Q: The target is a TrmB N-terminal domain-containing transcription regulator from Natrialbaceae, possibly just one domain of it, and the binder is a 69-residue minibinder.

Target: MSTSEHQLATAGELAVPDEITSPQAKLVYLSVLLTEEAKAADLQQMLGVPKLTLFAVLESLAAQDLIQRTGDCYVCR

Starting design: MNDIEKLMKDMRDIFEALGGNYEPFVKIIRRIKKKISKKSGKKSSKRKEAAKKILSIFLKTFESMKKKK

A model of the two together, with the target as the first chain:
Amino acid sequence: MSTSEHQLATAGELAVPDEITSPQAKLVYLSVLLTEEAKAADLQQMLGVPKLTLFAVLESLAAQDLIQRTGDCYVCR
Amino acid sequence: MNDIEKLMKDMRDIFEALGGNYEPFVKIIRRIKKKISKKSGKKSSKRKEAAKKILSIFLKTFESMKKKK
């Protein structure tokens, strides 16, 4: 439902679920959410985190069904 | 707590995890904003603009913390 929609609907769509407690996981999730979809290489470049750390976070988020891997991209569920 | 307040809290948690370092935080935010701008599309532009606006609010909020007297 749209009203003054870019204010409220956008804020509601750009939220980090409460299940995500780790700040690194919050950063990764939010980065995918804001870019709508992202490759792991894109996330590594943008966030400057070690590759192993990034994949551990991505695996954790996917295991919680908070993101979904589609080919070589990730999207927020 | 509304969604914007929750989002600001989450961004504060991220900032603190980076050691409270303004420079690395701002670099990350700018990179995300640049990535959003590279994704062209007619109908998605409103969501992209809202995302960029939120990121600009983050930058302003943390910049004012740096300047606050």

How does the starting design sit?

A: All structures and binding effects here come from computed models of the complex, not from measurement. Binder helix 1 lays Leu7, Met11 and Ile14 across target Lys26, Leu27 and Leu30, while its Asp10 and Asp13 pair with that lysine. Helix 2 covers target Leu34, Thr35, Met46 and Leu47, and helix 3 reaches target Leu14, Leu34 and Glu36. Each step edits the parent, the best design so far.

Q: What do I14W, R47K and A51V do?

A: Predicted binding is much weaker, so the parent stays. In it, binder Ile14 rests on target Lys26 and Leu27, Arg47 pairs with target Glu13 and Glu36, and Ala51 grazes target Leu14 and Leu34. Larger side chains at 14 and 51 might crowd the interface, but the variant gives no reliable pose to check.

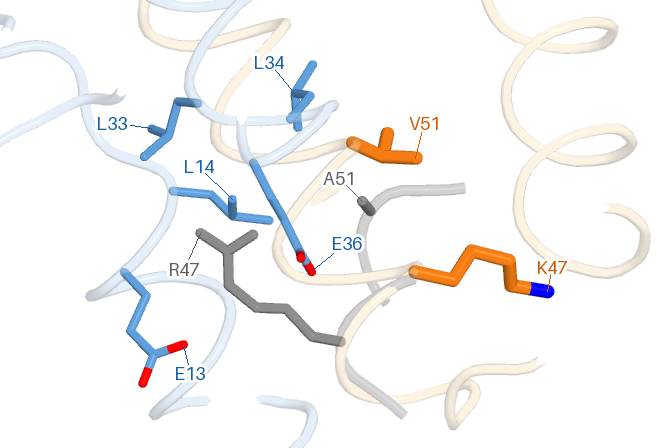
R47K and A51V laid onto the parent's pose, with old side chains gray, new ones orange, and target Glu13, Leu14, Leu34 and Glu36 blue. Only one of the repeated predictions is pictured each time, with dashes for its possible hydrogen bonds; a bond that most other predictions lack is treated as absent in the text.

Q: And A17G, K35F and I36V?

A: Predicted binding is stronger, and all three edits carry forward. Binder Phe35 gives up lysine's salt bridge to target Asp42 but still lies against it, Thr35 and Met46, a partly nonpolar patch that may suit a ring. Binder Gly17 largely leaves target Pro23, Val36 keeps only target Thr35, and Ile32 trades target Ser31 and Leu34 for Leu47. No single edit can take the credit.

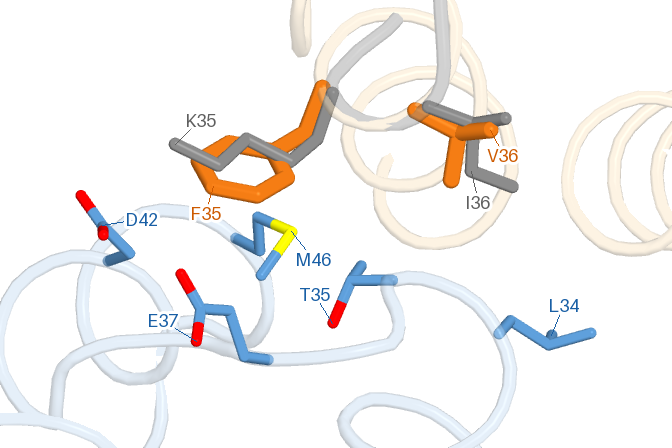
K35F and I36V beside target Leu34, Thr35, Asp42 and Met46.

Q: What about I14T with F35Y?

A: The pair is predicted to weaken binding sharply and is dropped. Threonine puts a smaller, polar group where binder Ile14 meets target Leu27, and tyrosine adds a hydroxyl to the ring near target Asp42. With no dependable pose, the cause stays open.

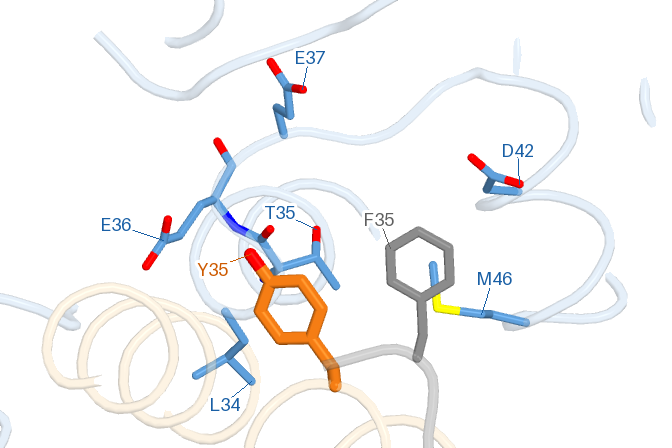
F35Y laid onto the parent's pose, near target Thr35, Asp42 and Met46.

Q: How do L7M, R47G and I54A fare?

A: Predicted binding is reduced, so none is kept. Binder Met7 meets target Leu14 and Leu34 instead of Leu30. Gly47 loses arginine's packing on target Leu14 and Leu33 and its hydrogen bond to the Leu33 backbone, while Ala54 leaves target Leu14. Trimming helix 3 may cost more than methionine returns, and binder Lys6 also loses its polar links.

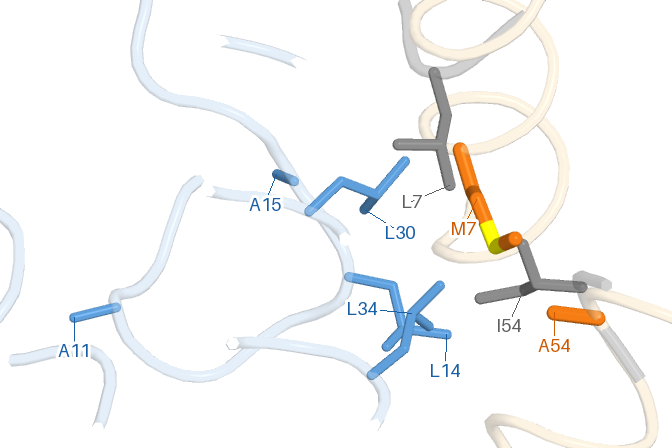
L7M and I54A with target Leu14, Leu30 and Leu34.

Q: What comes of I32N, V36L and K48H?

A: They are predicted to diminish binding, and the parent stands. The pose shifts, with binder Asn32 bonding to the backbone of target Leu34 instead of covering Met46 and Leu47. Neither Leu36 nor His48 holds a steady contact. The new hydrogen bond apparently cannot replace the lost nonpolar packing.

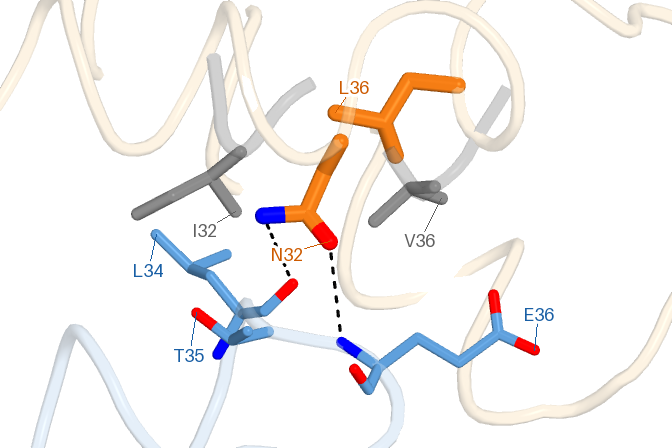
I32N and V36L near target Leu34, Thr35 and Glu36, with the old binder laid onto the new pose.

Q: And I14F with L18T, both in helix 1?

A: Predicted binding is far weaker, and both are discarded. The parent's Ile14 touches target Lys26 and Leu27, and its Leu18 skims target Gln24 and Leu27. A rigid ring or a polar neighbor may fit poorly there, but the variant's placement is too uncertain to tell.

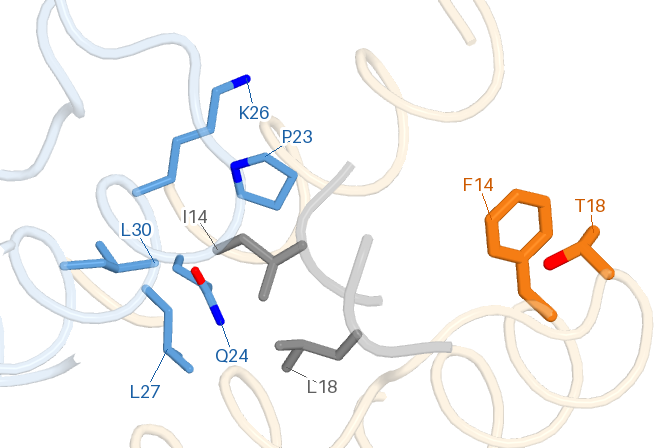
I14F and L18T laid onto the parent's pose, by target Gln24, Lys26 and Leu27.

Q: What follows from D3N, D10Q and R47V?

A: Predicted binding is greatly reduced, leaving the parent in place. Binder Gln10 lacks the charge that pairs with target Lys26, and Val47 cannot make arginine's hydrogen bond to target Leu33. Position 3, beside target Gly12, also loses its charge. These are possible causes only, as no trustworthy pose emerges.

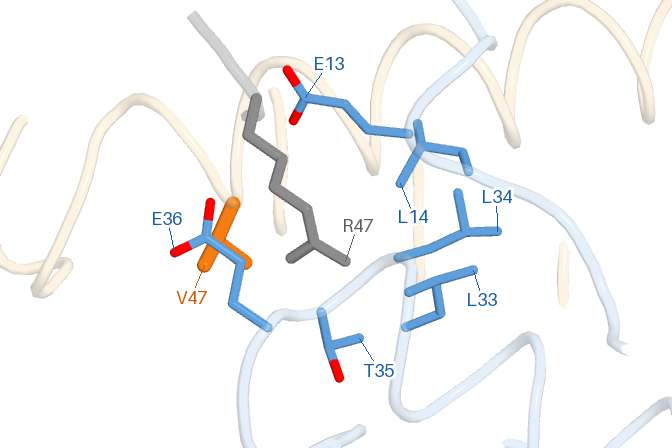
R47V laid onto the parent's pose, near target Leu14, Leu33 and Glu36.

Q: How about L18F and A50L?

A: Predicted binding is essentially unchanged, so neither is adopted. Both positions go from glancing contact to real packing, binder Phe18 on target Pro23, Gln24 and Leu27, and Leu50 on target Leu14. The contacts don't explain why this brings no gain.

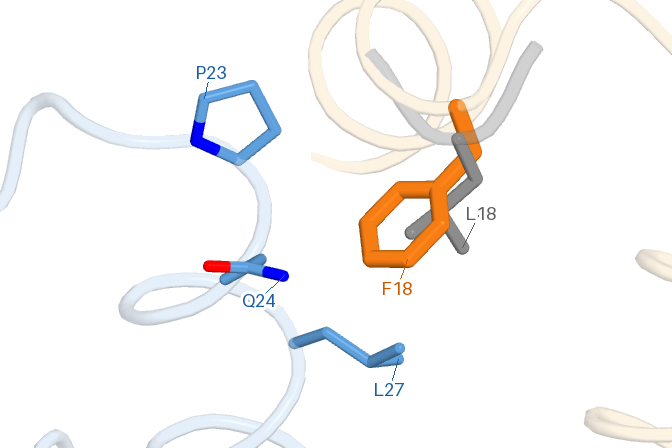
L18F with target Pro23, Gln24 and Leu27.

Q: What do I28Y and F35Y do in helix 2?

A: They are predicted to weaken binding greatly and are set aside. Binder Tyr28 keeps target Leu47, adds Leu27 and hydrogen-bonds to Ser31, while Tyr35 bonds to target Asp42. Binder Ile32, however, loses target Leu47. Burying a hydroxyl means stripping away its water, a cost these new bonds may not repay.

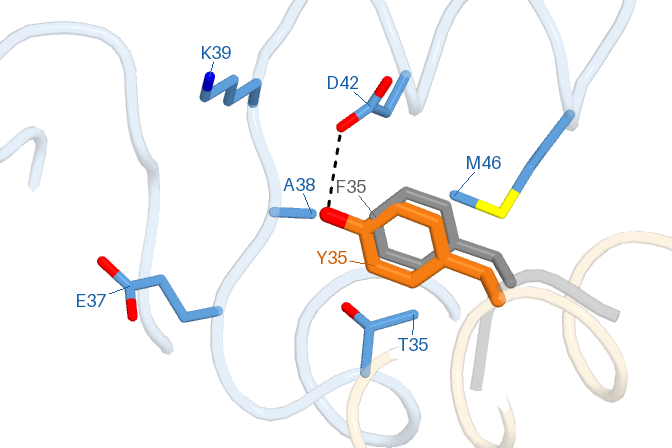
F35Y with target Thr35, Asp42 and Met46.

Q: And D3Y with R47L?

A: Predicted binding is much weaker, and the parent remains. Tyrosine adds bulk where binder Asp3 meets target Gly12, and leucine cannot reproduce arginine's hydrogen bond to the target Leu33 backbone. No convincing pose is available to show whether either matters.

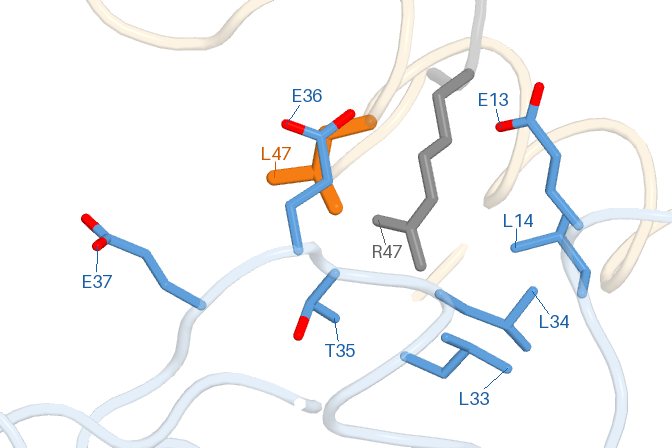
R47L laid onto the parent's pose, beside target Leu14, Leu33 and Glu36.

Q: What about K48L and A51S in helix 3?

A: This step is predicted to boost binding and becomes the parent. Where lysine only brushes target Glu36, binder Leu48 settles against Thr35 and Glu36. Ser51 keeps alanine's contact with target Leu34 and adds a hydrogen bond to its backbone, and binder Lys43 gains a salt bridge to target Glu36. Together these plausibly anchor helix 3, though the edits' shares are unknown.

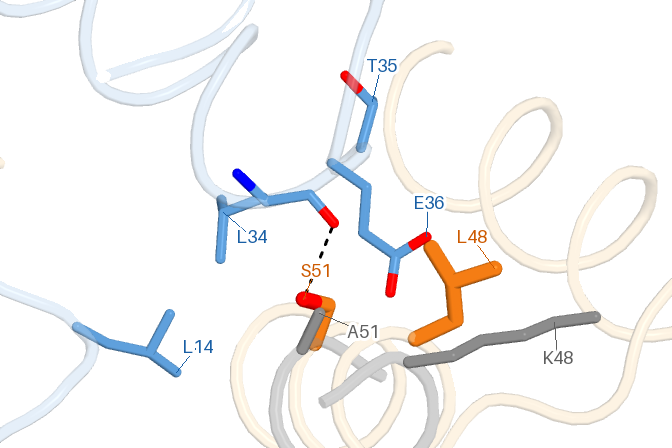
K48L and A51S with target Leu34, Thr35 and Glu36.

Q: How do D3E, I4A and R47T compare?

A: Predicted binding is about the same, so the parent is retained. Binder positions 3 and 4 have little or no contact before or after, and Thr47 leans on target Glu36 as arginine does. In this parent Arg47 no longer bonds to target Leu33, which may make it easier to replace.

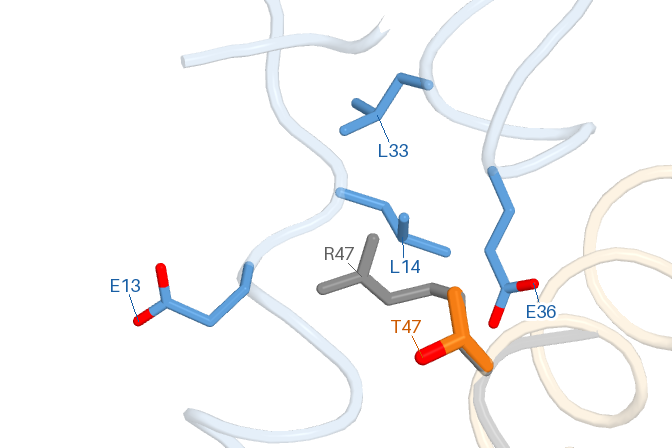
R47T near target Glu13, Leu14, Leu33 and Glu36.

Q: And D3E with D13E?

A: Predicted binding is effectively unchanged, and neither carries forward. Binder position 3 stays off the target, while Glu13 preserves the salt bridge to target Lys26. Either length of acidic side chain seems to serve.

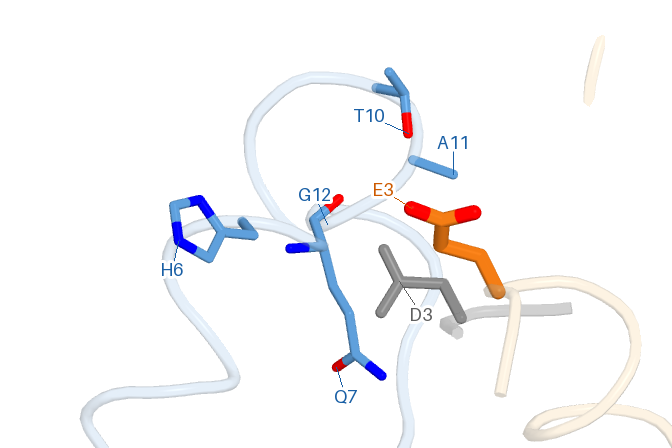
D3E near target Thr10, Ala11 and Gly12.

Q: What do K6R and S45T bring?

A: They leave predicted binding about level, so the parent stays. Binder Arg6 loses lysine's links to target Asp18 and the Val16 backbone. In the binder's loop, Thr45 keeps the hydrogen bond to target Glu36 and adds packing, while Lys43 loses its salt bridge. The changes may offset each other or simply matter little.

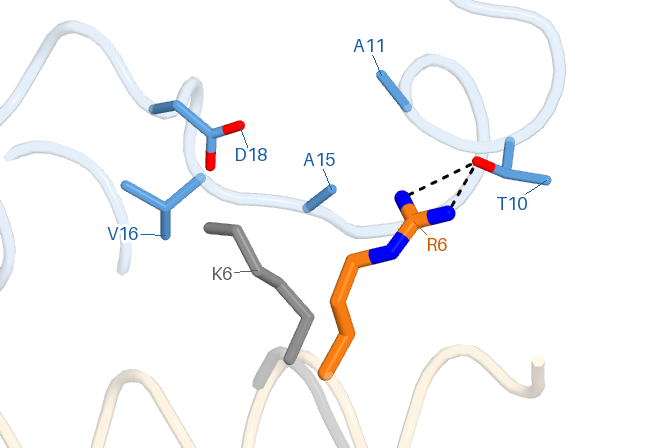
K6R with target Ala15, Val16 and Asp18.

Q: What happens with I14W, F35H and K53N?

A: They are predicted to diminish binding severely and are dropped. Binder Trp14 and His35 keep their predecessors' partners, and position 53 remains out of contact. Binder Asp10, though, loses target Val16 and its salt bridge to Lys26, and Lys6 loses its backbone bond. Tryptophan may displace helix 1, and histidine may suit target Met46 less well.

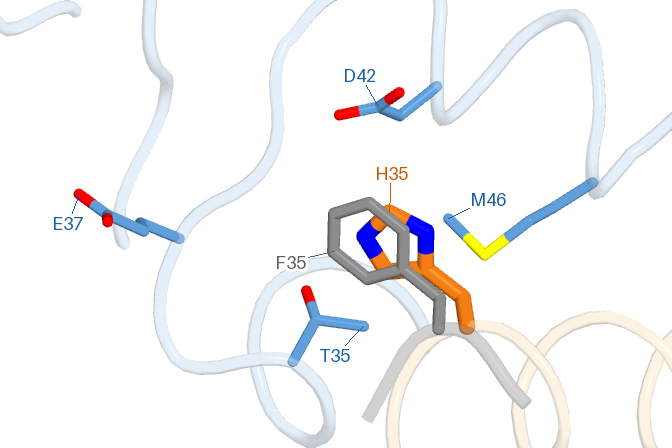
F35H beside target Thr35, Asp42 and Met46.

Q: And L7Q, L48M and S51D?

A: Predicted binding is far weaker, so none is kept. Binder Gln7 still touches target Leu14, but Met48 and Asp51 let go of the target's Leu34 to Glu36 stretch, as do binder Lys43 and Ser45. Aspartate may be repelled by target Glu36 and, unlike serine, cannot donate a side-chain hydrogen bond.

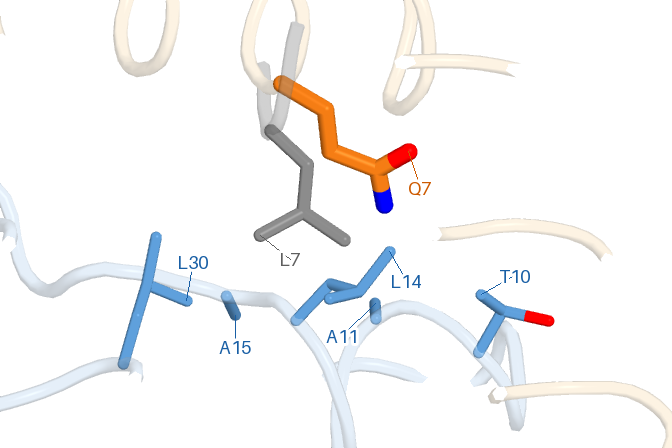
L7Q with target Leu14, Ala15 and Leu30.

Q: How do L48Q and L55G fare?

A: Predicted binding is sharply reduced, and the parent holds. Binder Gln48 loses target Thr35 and Glu36, Gly55 loses target Leu34, and the pose moves. Removing both leucines probably loosens helix 3, which glycine may also destabilize.

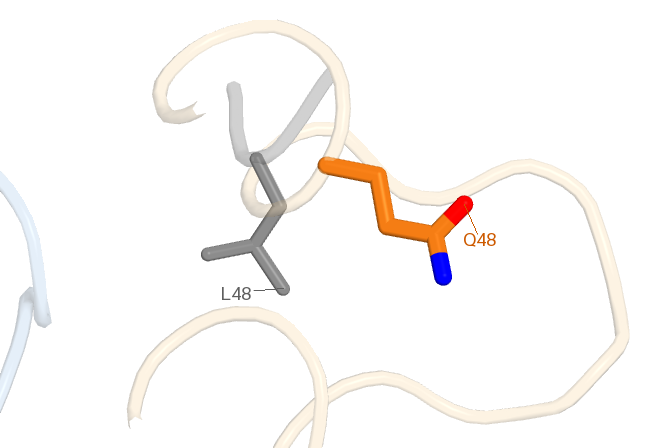
L48Q, with the old binder laid onto the new pose and no target residue near enough to draw.

Q: What about D3E with F58W?

A: The pair is predicted to weaken binding and is not adopted. Binder Glu3 only grazes target Leu14. Trp58 presses on target Leu30 and Leu34, which phenylalanine scarcely reaches, but binder Met11 loses Leu30. The larger ring may be displacing a useful contact.

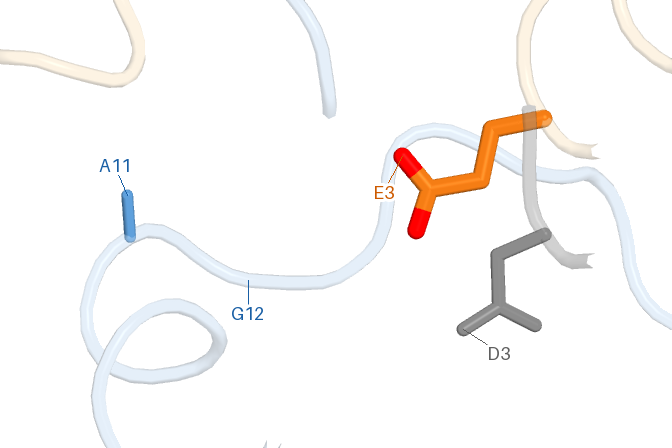
D3E near target Ala11 and Gly12.

Q: Which design is best overall?

A: The one carrying A17G, K35F, I36V, K48L and A51S. Its predicted binding is improved over the start, and its interface is modelled with confidence.

Final design: MNDIEKLMKDMRDIFEGLGGNYEPFVKIIRRIKKFVSKKSGKKSSKRLEASKKILSIFLKTFESMKKKK

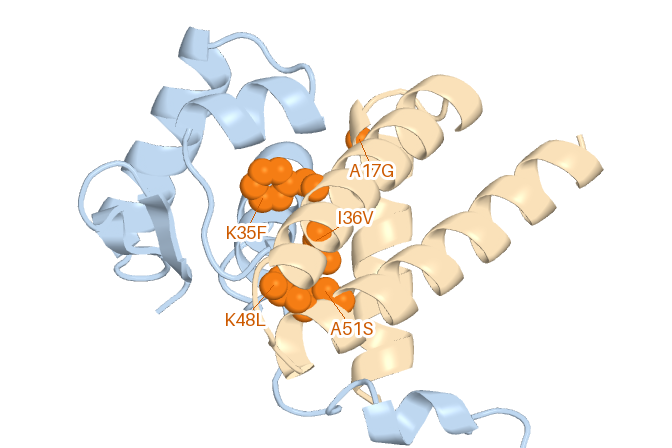
The final complex, with the target pale blue, the binder pale orange and side chains that differ from the start as orange spheres.

Q: What does this target want from a binder?

A: The predictions favor nonpolar cover for its leucines and Met46: binder Leu7 and Ile54 on target Leu14, Met11 on target Leu30, Ile14 on target Leu27, and Ile28, Ile32 and Phe35 around target Met46 and Leu47. Along target Leu34 to Glu36, they favor binder leucines at 48 and 55 and a small hydrogen-bond donor at 51. Polar contacts complete the site, with binder acids at 10 and 13 facing target Lys26, and binder Lys43 and Ser45 facing target Glu36.

They disfavor aromatic or polar replacements for binder Ile14, tyrosine or histidine at 35, an acid at 51, and cutting back helix 3's nonpolar side chains. Those edits always come with others, so each warning is an inference. Extra bulk or a new hydrogen bond is no sure gain, especially when it disturbs existing packing.